Side-chain replacements in a nanobody against IFT27

The starting design is a 121-residue nanobody (VHH) that sits with all three CDR loops against helices, a strand and a loop of its target, intraflagellar transport protein 27 homolog (IFT27) from Polyneoptera. All structures and binding effects here come from computation, not experiment.

Target: MPNILRSKCAIVGDSTVGKTAVTQMFISDGRNFPKNYNLTCGVELGIRTVSIPDTDDVVELFLYDSSGRDLYADYLPKYWHEPNMLLAVYDVTSQISLDSVGRWVSMVRNSIPVRGASNAPGVLFGNKTDLKERRTVSPKAGASLAERLGLQYFEGSAKENYGIEEPFYLLAHEWHKFITEKRAGFDLIT

Starting design: EVQLLESGGGLVQPGGSLRLSCAASGFTFSRNVMSWVRQAPGKGPEWVSGIGPVPPKAYYADSVKGRFTISRDNSKNTLYLQMNSLRAEDTAVYYCAKTVGLRSIGDVIYRGQGTLVTVSS

Modelled complex:
């Protein structure tokens, strides 16, 4: 029987950066790019599994796509109780969306108990790289911010299904590594 | 300090094969996108291939698709490029690169010193 490791991923960023498109493209394995997204629900839950190579283990990612509007609602921190990882999304055509990343990351990390926050894997994703002529944020600027915030950095485009799966696969593999090493405990720490 | 050391270049006849290697250190190789870029004499740099960290999904420029194979061994911190069916236009210095994306020369953050591949009869 495969081991199933469950994890909660908070997906954050300004409302226009394409968080939902990134999430839905990953869940659907590239088949469902949304044309019009209805934001009638403040928090959307997506679920996808990631198989870990050379093991029987599977990571089940619970993807909490928070509307930028609904993140200010008091109930969102309750729903996010103890997220294990985060994906912050910004738009490479919008410097303002990059400037907002620090605030989003802080909001998620403040929702995690202090013991868990230092071990939560995180990614910064630069979306909309298909819009080359509108691009205003350089790859180095995005990578520099990610480094300052302790996040891994990726870029891509939900519209083109480019670079979408790599952030989630990294998060799943990092979580799997953390959990399996913690269970092995003291024998690995010398 | 990031270090990328390419090897495996040389002189080869058209239709021949070479395998390039890149030893990486100074960063967490297993978490980063890696790419090969090349620069032919008198020309600008050209992105050749990129590979994600886990699983290592590969991407190729149209000019090399079907002939070149990128791979990585995260346990050895090594990036590879298998080059088959080489042509004269493949003559270039090949650079191993740490990148932030999978398909653009503009994504390069750091590159090595390069290894020369010459395809000539």
């Amino acid at each position: 029987m495969p081991n199933i490791l469950r994890s909660k991923c908070a997906i954050v960023g300004d409302s226009t950066v394409g968080k939902t498109a990134v999430t839905q493209m990953f869940i659907s394995d590239g088949r469902n790019f949304p044309k019009n997204y209805n934001l009638t629900c403040g928090v959307e839950l997506g679920i996808r599994t990631v198989s870990i190579p050379d093991t029987d283990d599977v990571v089940e990612l619970f993807l909490y796509d928070s509307s930028g509007r609904d993140l200010y609602a008091d109930y969102l921190p309750k729903y996010w109780h103890e997220p294990n990882m985060l994906l912050a999304v910004y738009d490479v055509t919008s410097q303002i969306s990059l400037d907002s990343v620090g605030r989003w990351v802080s909001m998620v990390r403040n929702s995690i108990p202090v013991r868990g926050a230092s071990n939560a894997p995180g990614v910064l994703f630069g979306n909309k790289t298909d819009l080359k002529e509108r691009r205003t944020v350089s790859p180095k600027a995005g990578a520099s911010l990610a480094e300052r915030l302790g996040l891994q950095y990726f870029e891509g485009s939900a519209k083109e299904n480019y670079g979408i799966e790599e952030p989630f696969y990294l998060l799943a593999h990092e979580w799997h590594k953390f959990i399996t090493e913690k269970r092995a405990g003291f024998d690995l720490i010398t | 300090e990031v270090q990328l050391l390419e090897s495996g270049g040389g002189l080869v006849q058209p239709g021949g094969s070479l395998r390039l290697s890149c030893a990486a250190s100074g960063f967490t190789f297993s978490r980063n996108v890696m790419s090969w870029v090349r620069q032919a004499p008198g020309k600008g740099p050209e992105w050749v291939s990129g590979i994600g960290p886990v699983p290592p999904k590969a991407y190729y420029a149209d000019s090399v698709k079907g002939r070149f194979t990128i791979s990585r061994d995260n346990s050895k911190n090594t990036l590879y490029l298998q080059m088959n069916s080489l042509r004269a236009e493949d003559t270039a210095v090949y650079y191993c690169a740490k990148t932030v994306g999978l398909r653009s020369i503009g994504d390069v953050i750091y590159r090595g010193q390069g290894t020369l591949v010459t395809v000539s009869s």

Numbering is sequential along each chain and follows no antibody scheme. In CDR1, Arg31 forms a salt bridge with target Glu174, and Val33 rests on target Phe154. In CDR2, Pro53, Val54 and Pro55 cover target Phe154, Tyr169, Leu170 and His173, while Lys57 and Tyr59 meet target Glu165 and Glu166. In CDR3, the backbone of Val100 hydrogen-bonds to that of target Glu155, and Leu102 and Arg103 lie against target Tyr162.

Gly106 in CDR3 only grazes target Pro139. Is it true, as my colleague expects, that the G106Y variant binds more poorly than the starting design?

Prediction: Yes, far more poorly, and the starting design remains the current lead. The variant has no reliable placement on the target. The loop may need glycine's flexibility or small size.

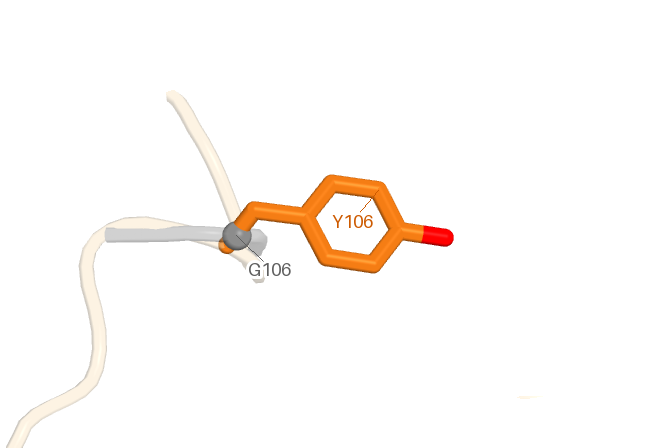
G106Y laid onto the earlier pose, with the old side chain gray and the new one orange; target residues, blue in other close-ups, are too distant to be drawn. The close-ups each come from a single predicted structure, whose polar contacts are dashed; the text goes by what most predictions agree on, which may be fewer bonds.

Ile109 in CDR3 just reaches target Ala143. Please excuse the basic question, but what does I109L do to predicted affinity?

Prediction: It raises it, and this variant becomes the current lead. Leu109 rests against target Pro139 and Ala143. Moving the side-chain branch outward probably fits this small nonpolar patch better.

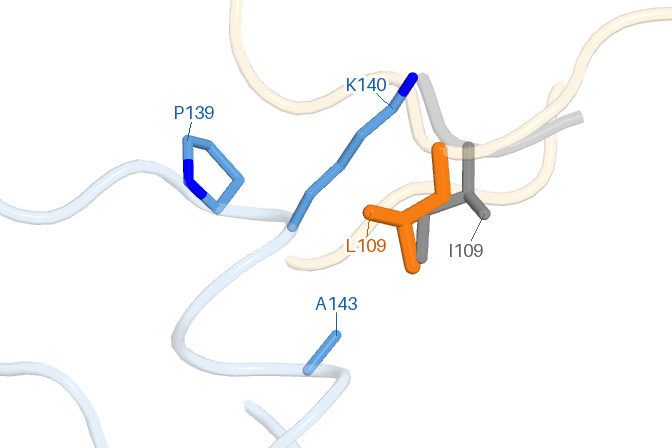
I109L with target Pro139, Lys140 and Ala143.

Leu102 in CDR3 lies against target Glu166, and its backbone hydrogen-bonds to target Tyr162. Would you estimate that L102K improves, impairs or maintains binding?

Prediction: It likely impairs it severely. No dependable pose emerges, perhaps because a partly enclosed position that suits leucine cannot accommodate a charge.

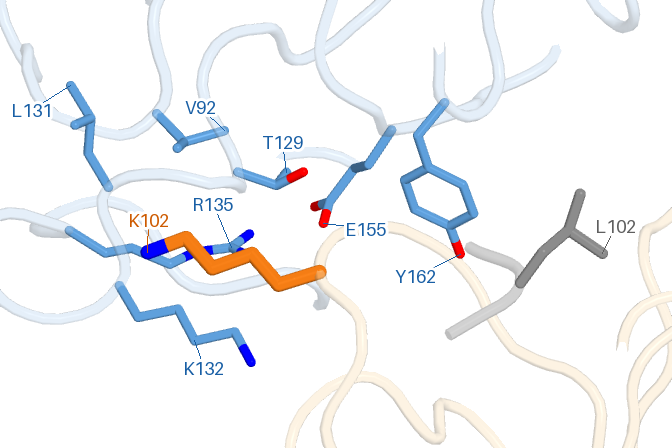
L102K laid onto the earlier pose, with target residues including Lys132, Arg135, Glu155 and Tyr162.

Binder Arg31 lies along target Gln152 and Leu170 and pairs with Glu174. Would you kindly tell me whether R31L is predicted to improve on the current lead?

Prediction: No, it is a step backward. Leucine touches target Gln152 and Glu174 but gives up the salt bridge and the Leu170 contact, which probably accounts for the decline.

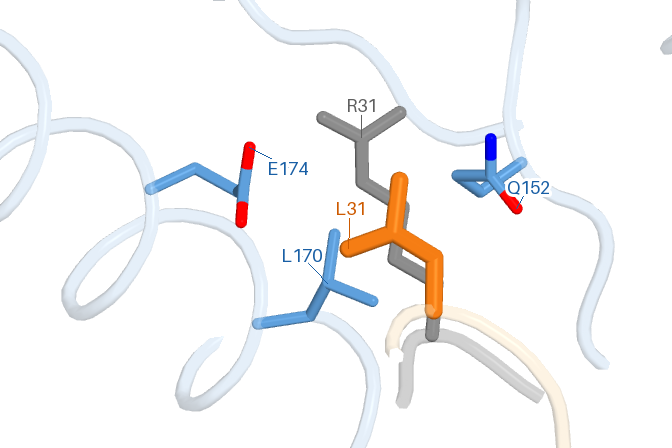
R31L with target Gln152, Leu170 and Glu174.

Arg103 in CDR3 leans on target Tyr162 and makes a backbone hydrogen bond to it. Is the computed effect of R103L on affinity enhancing, neutral or detrimental?

Prediction: Detrimental. Leucine keeps both interactions, so the contacts do not explain it. Arginine's charge may suit the nearby target Glu160.

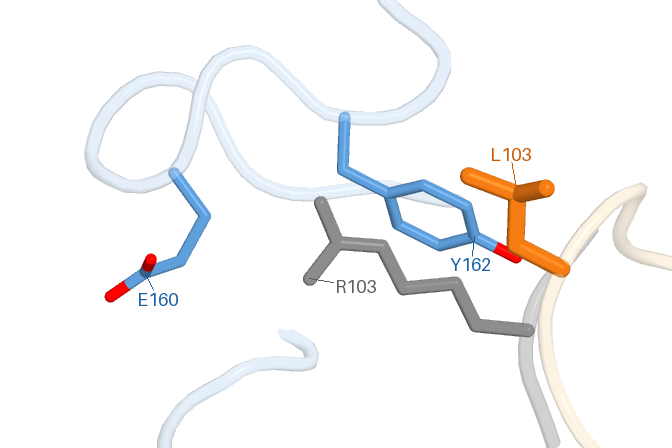
R103L with target Glu160 and Tyr162.

Val54 in CDR2 nestles against target Leu170 and His173. Does V54E retain, exceed or fall short of the current lead's modelled binding?

Prediction: It falls far short, with no trustworthy pose. Burying a carboxylate against target Leu170 is probably costly.

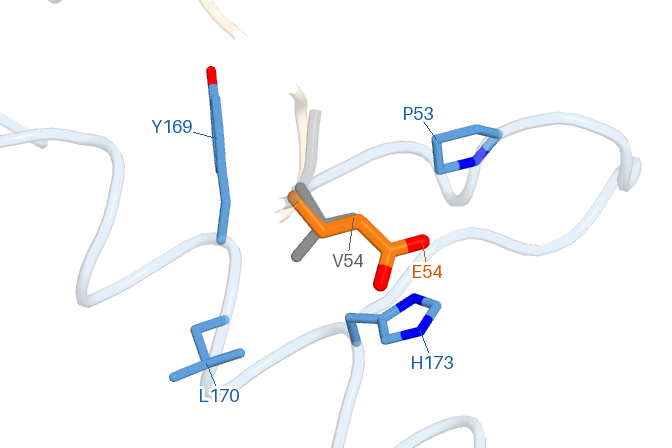
V54E laid onto the earlier pose, with target residues including Tyr169, Leu170 and His173.

Asp107 in CDR3 sits near target Glu155, another negative charge. My colleague expects D107P to bind more poorly than the current lead; do you agree?

Prediction: Yes, by a wide margin. Proline removes the like-charge pairing and touches target Pro139, but binder Val54 loses contact with target Leu170. A stiffened loop may shift the whole nanobody.

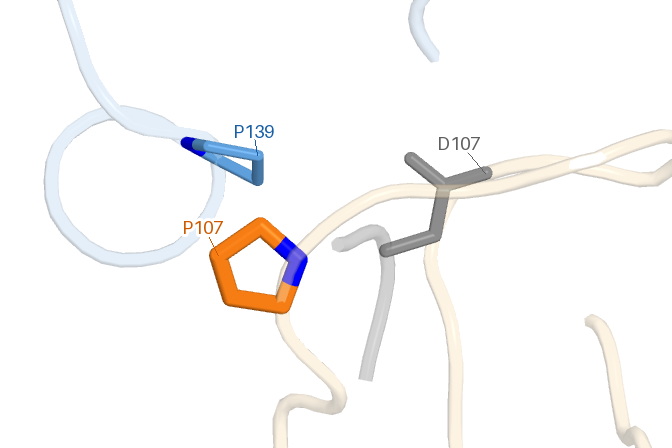
D107P with target Pro139, the old binder laid onto the new pose.

V54A shortens the binder side chain that meets target Leu170 and His173. What does it do to predicted affinity?

Prediction: It reduces it sharply, and the variant cannot be placed with confidence. Alanine is presumably too small to fill the space valine occupies.

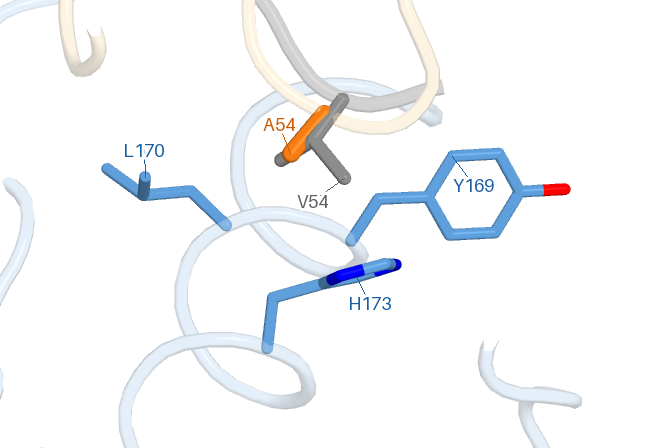
V54A with target Tyr169, Leu170 and His173.

Val33 in CDR1 rests on target Phe154. Is V33I expected to improve, impair or maintain binding?

Prediction: It likely improves it, and V33I joins I109L in the current lead. Isoleucine meets the same target residue, so the contacts give no clear reason, though its longer reach may help.

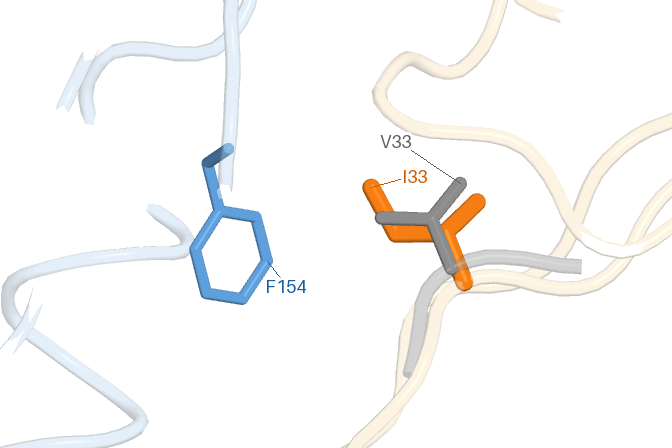
V33I with target Phe154.

Ser104 in CDR3 brushes target Tyr162. Could you let me know whether S104G is predicted to be an improvement?

Prediction: No, it is roughly equal, and the current lead keeps serine. Glycine makes no lasting target contact. Binder Asp107 loses both its closeness to target Glu155 and a hydrogen bond it makes to target Tyr162 in the current lead, changes that may offset each other.

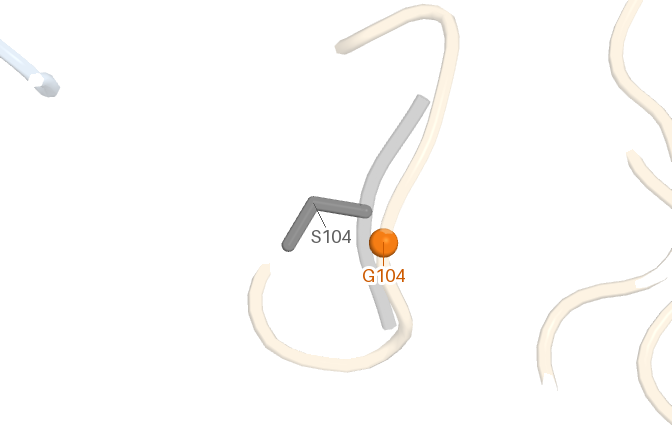
S104G, with no target residue near enough to be drawn.

Asn32 in CDR1 makes only glancing contact with target Gln152. How would you classify the effect of N32I on modelled affinity: enhancing, neutral or detrimental?

Prediction: Detrimental. Isoleucine's contact with target Gln152 is just as faint, leaving the result unexplained. Asparagine may help shape the loop.

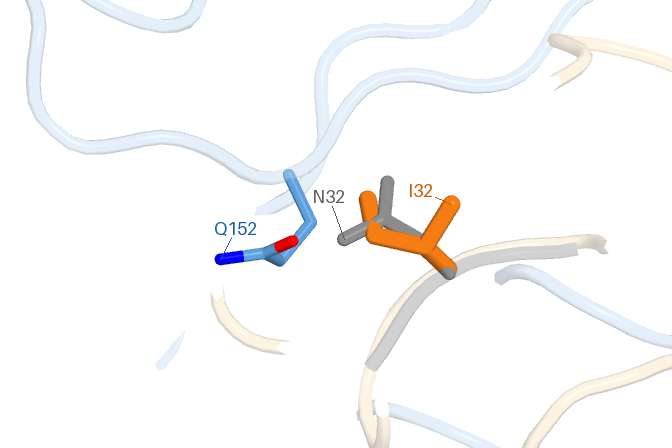
N32I with target Gln152.

V54L enlarges the binder side chain lying on target Leu170 and His173. Does this variant retain, exceed or fall short of the current lead's predicted binding?

Prediction: It falls short. Leucine keeps target His173 but loses Leu170. Taken with glutamate and alanine, this suggests that the site favors valine's shape as well as its nonpolar character.

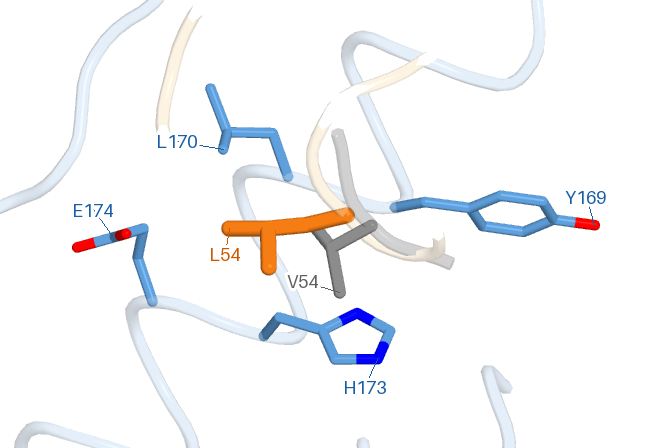
V54L with target Tyr169, Leu170, His173 and Glu174.

Binder Asp107 hydrogen-bonds to target Tyr162 and lies near the like-charged target Glu155. Is my colleague justified in expecting D107K to bind more poorly than the current lead?

Prediction: Yes, much more poorly, with no reliable pose. Reversing the charge looks attractive, but both lysine and proline fare badly here, so aspartate may support the loop in a way that outweighs any repulsion.

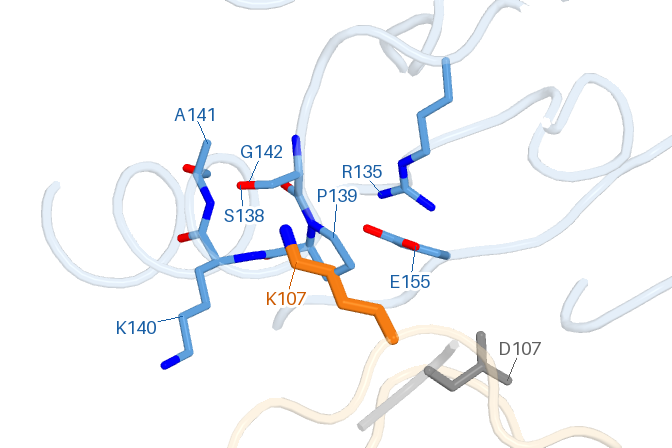
D107K laid onto the earlier pose, with target residues including Arg135, Pro139, Lys140 and Glu155.

Binder Ile33 sits against target Phe154. May I ask what I33N does to computed affinity?

Prediction: It raises it, and the current lead now carries Asn33 with Leu109. Asparagine still lies on target Phe154, and binder Val100 regains a contact with target Pro139 seen in the starting design. The benefit may come indirectly, through the seating of CDR3.

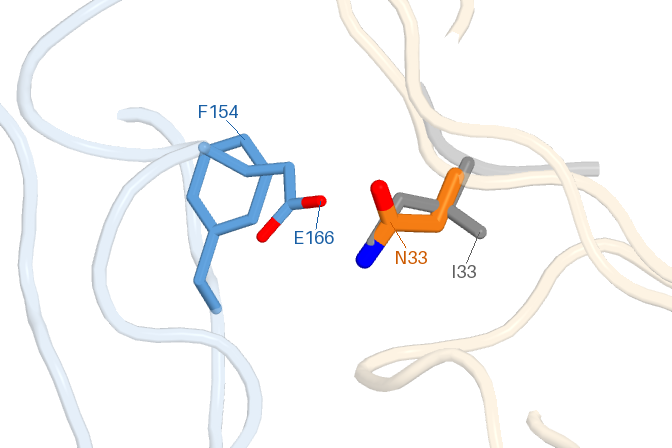
I33N with target Phe154 and Glu166.

N33S puts a smaller polar side chain where binder Asn33 meets target Phe154. By your estimate, does it improve, impair or maintain binding?

Prediction: It likely impairs it greatly. Serine hardly reaches target Phe154, and binder Val100 loses target Pro139. Polarity without enough reach seems insufficient.

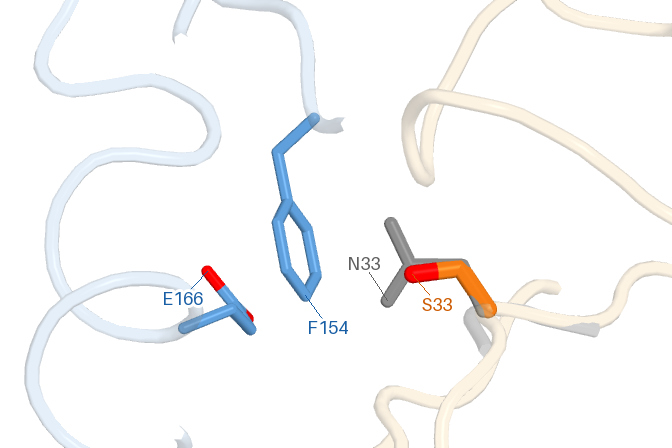
N33S with target Phe154 and Glu166.

N33P exchanges that same asparagine on target Phe154 for a rigid ring. Would you kindly say whether this replacement is predicted to improve on the current lead?

Prediction: No, it is a step backward. Proline keeps the Phe154 contact, but binder Val100 again parts from target Pro139, suggesting that touching Phe154 is only part of this position's role.

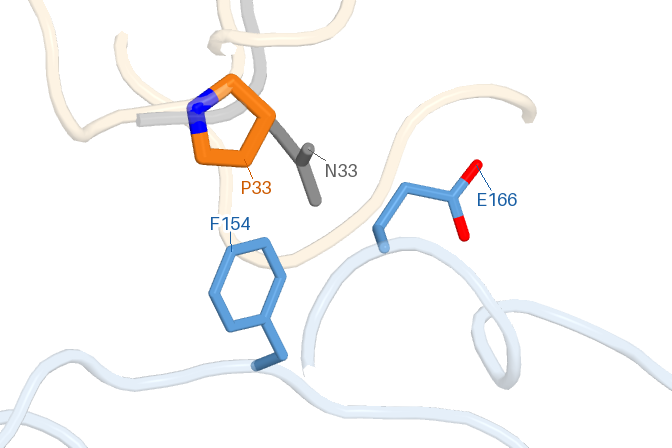
N33P with target Phe154 and Glu166.

Binder Arg31 still spans target Gln152, Leu170 and its salt-bridge partner Glu174. Is R31S enhancing, neutral or detrimental to predicted affinity?

Prediction: Strongly detrimental. Serine touches target Gln152 and Leu170 but loses Glu174 altogether. Both replacements at this position remove the salt bridge, which points to its importance.

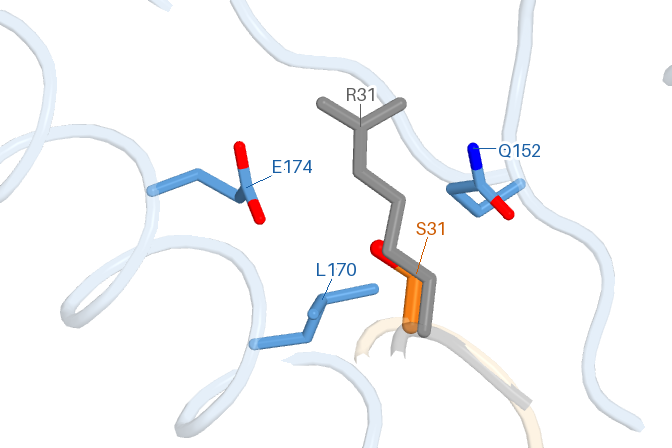
R31S with target Gln152, Leu170 and Glu174.

The best design in the series differs from the start by V33N and I109L. It ranks far above the starting design, and its interface is predicted with confidence.

Final design: EVQLLESGGGLVQPGGSLRLSCAASGFTFSRNNMSWVRQAPGKGPEWVSGIGPVPPKAYYADSVKGRFTISRDNSKNTLYLQMNSLRAEDTAVYYCAKTVGLRSIGDVLYRGQGTLVTVSS

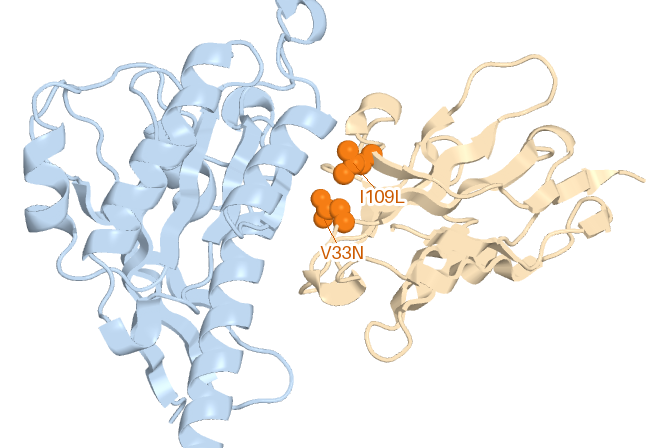
The whole final complex, with the target pale blue, the binder pale orange and the changed side chains, Asn33 and Leu109, as orange spheres.

In the binder's CDR1, the predictions favor a long, positive side chain at 31 to pair with target Glu174, and asparagine at 33 against target Phe154. In CDR2 they favor compact, nonpolar valine at 54 on target Leu170 and His173. Binder Pro53, Pro55, Lys57, Tyr59 and Val100 also carry the modelled interface, although no variant tests them. In CDR3, the preferred residues are leucine at 102 and arginine at 103 beside target Tyr162, aspartate at 107 despite its acidic neighbor, and leucine at 109 across target Pro139, Lys140 and Ala143.

The predictions argue against charge at binder positions 54 and 102, a smaller or larger side chain at 54, loss of either arginine at 31 or 103, serine or proline at 33, and proline or lysine at 107. Light contact does not make a binder position free to change: Ser104 tolerates glycine, but isoleucine at 32 weakens predicted binding, and tyrosine at 106 weakens it greatly.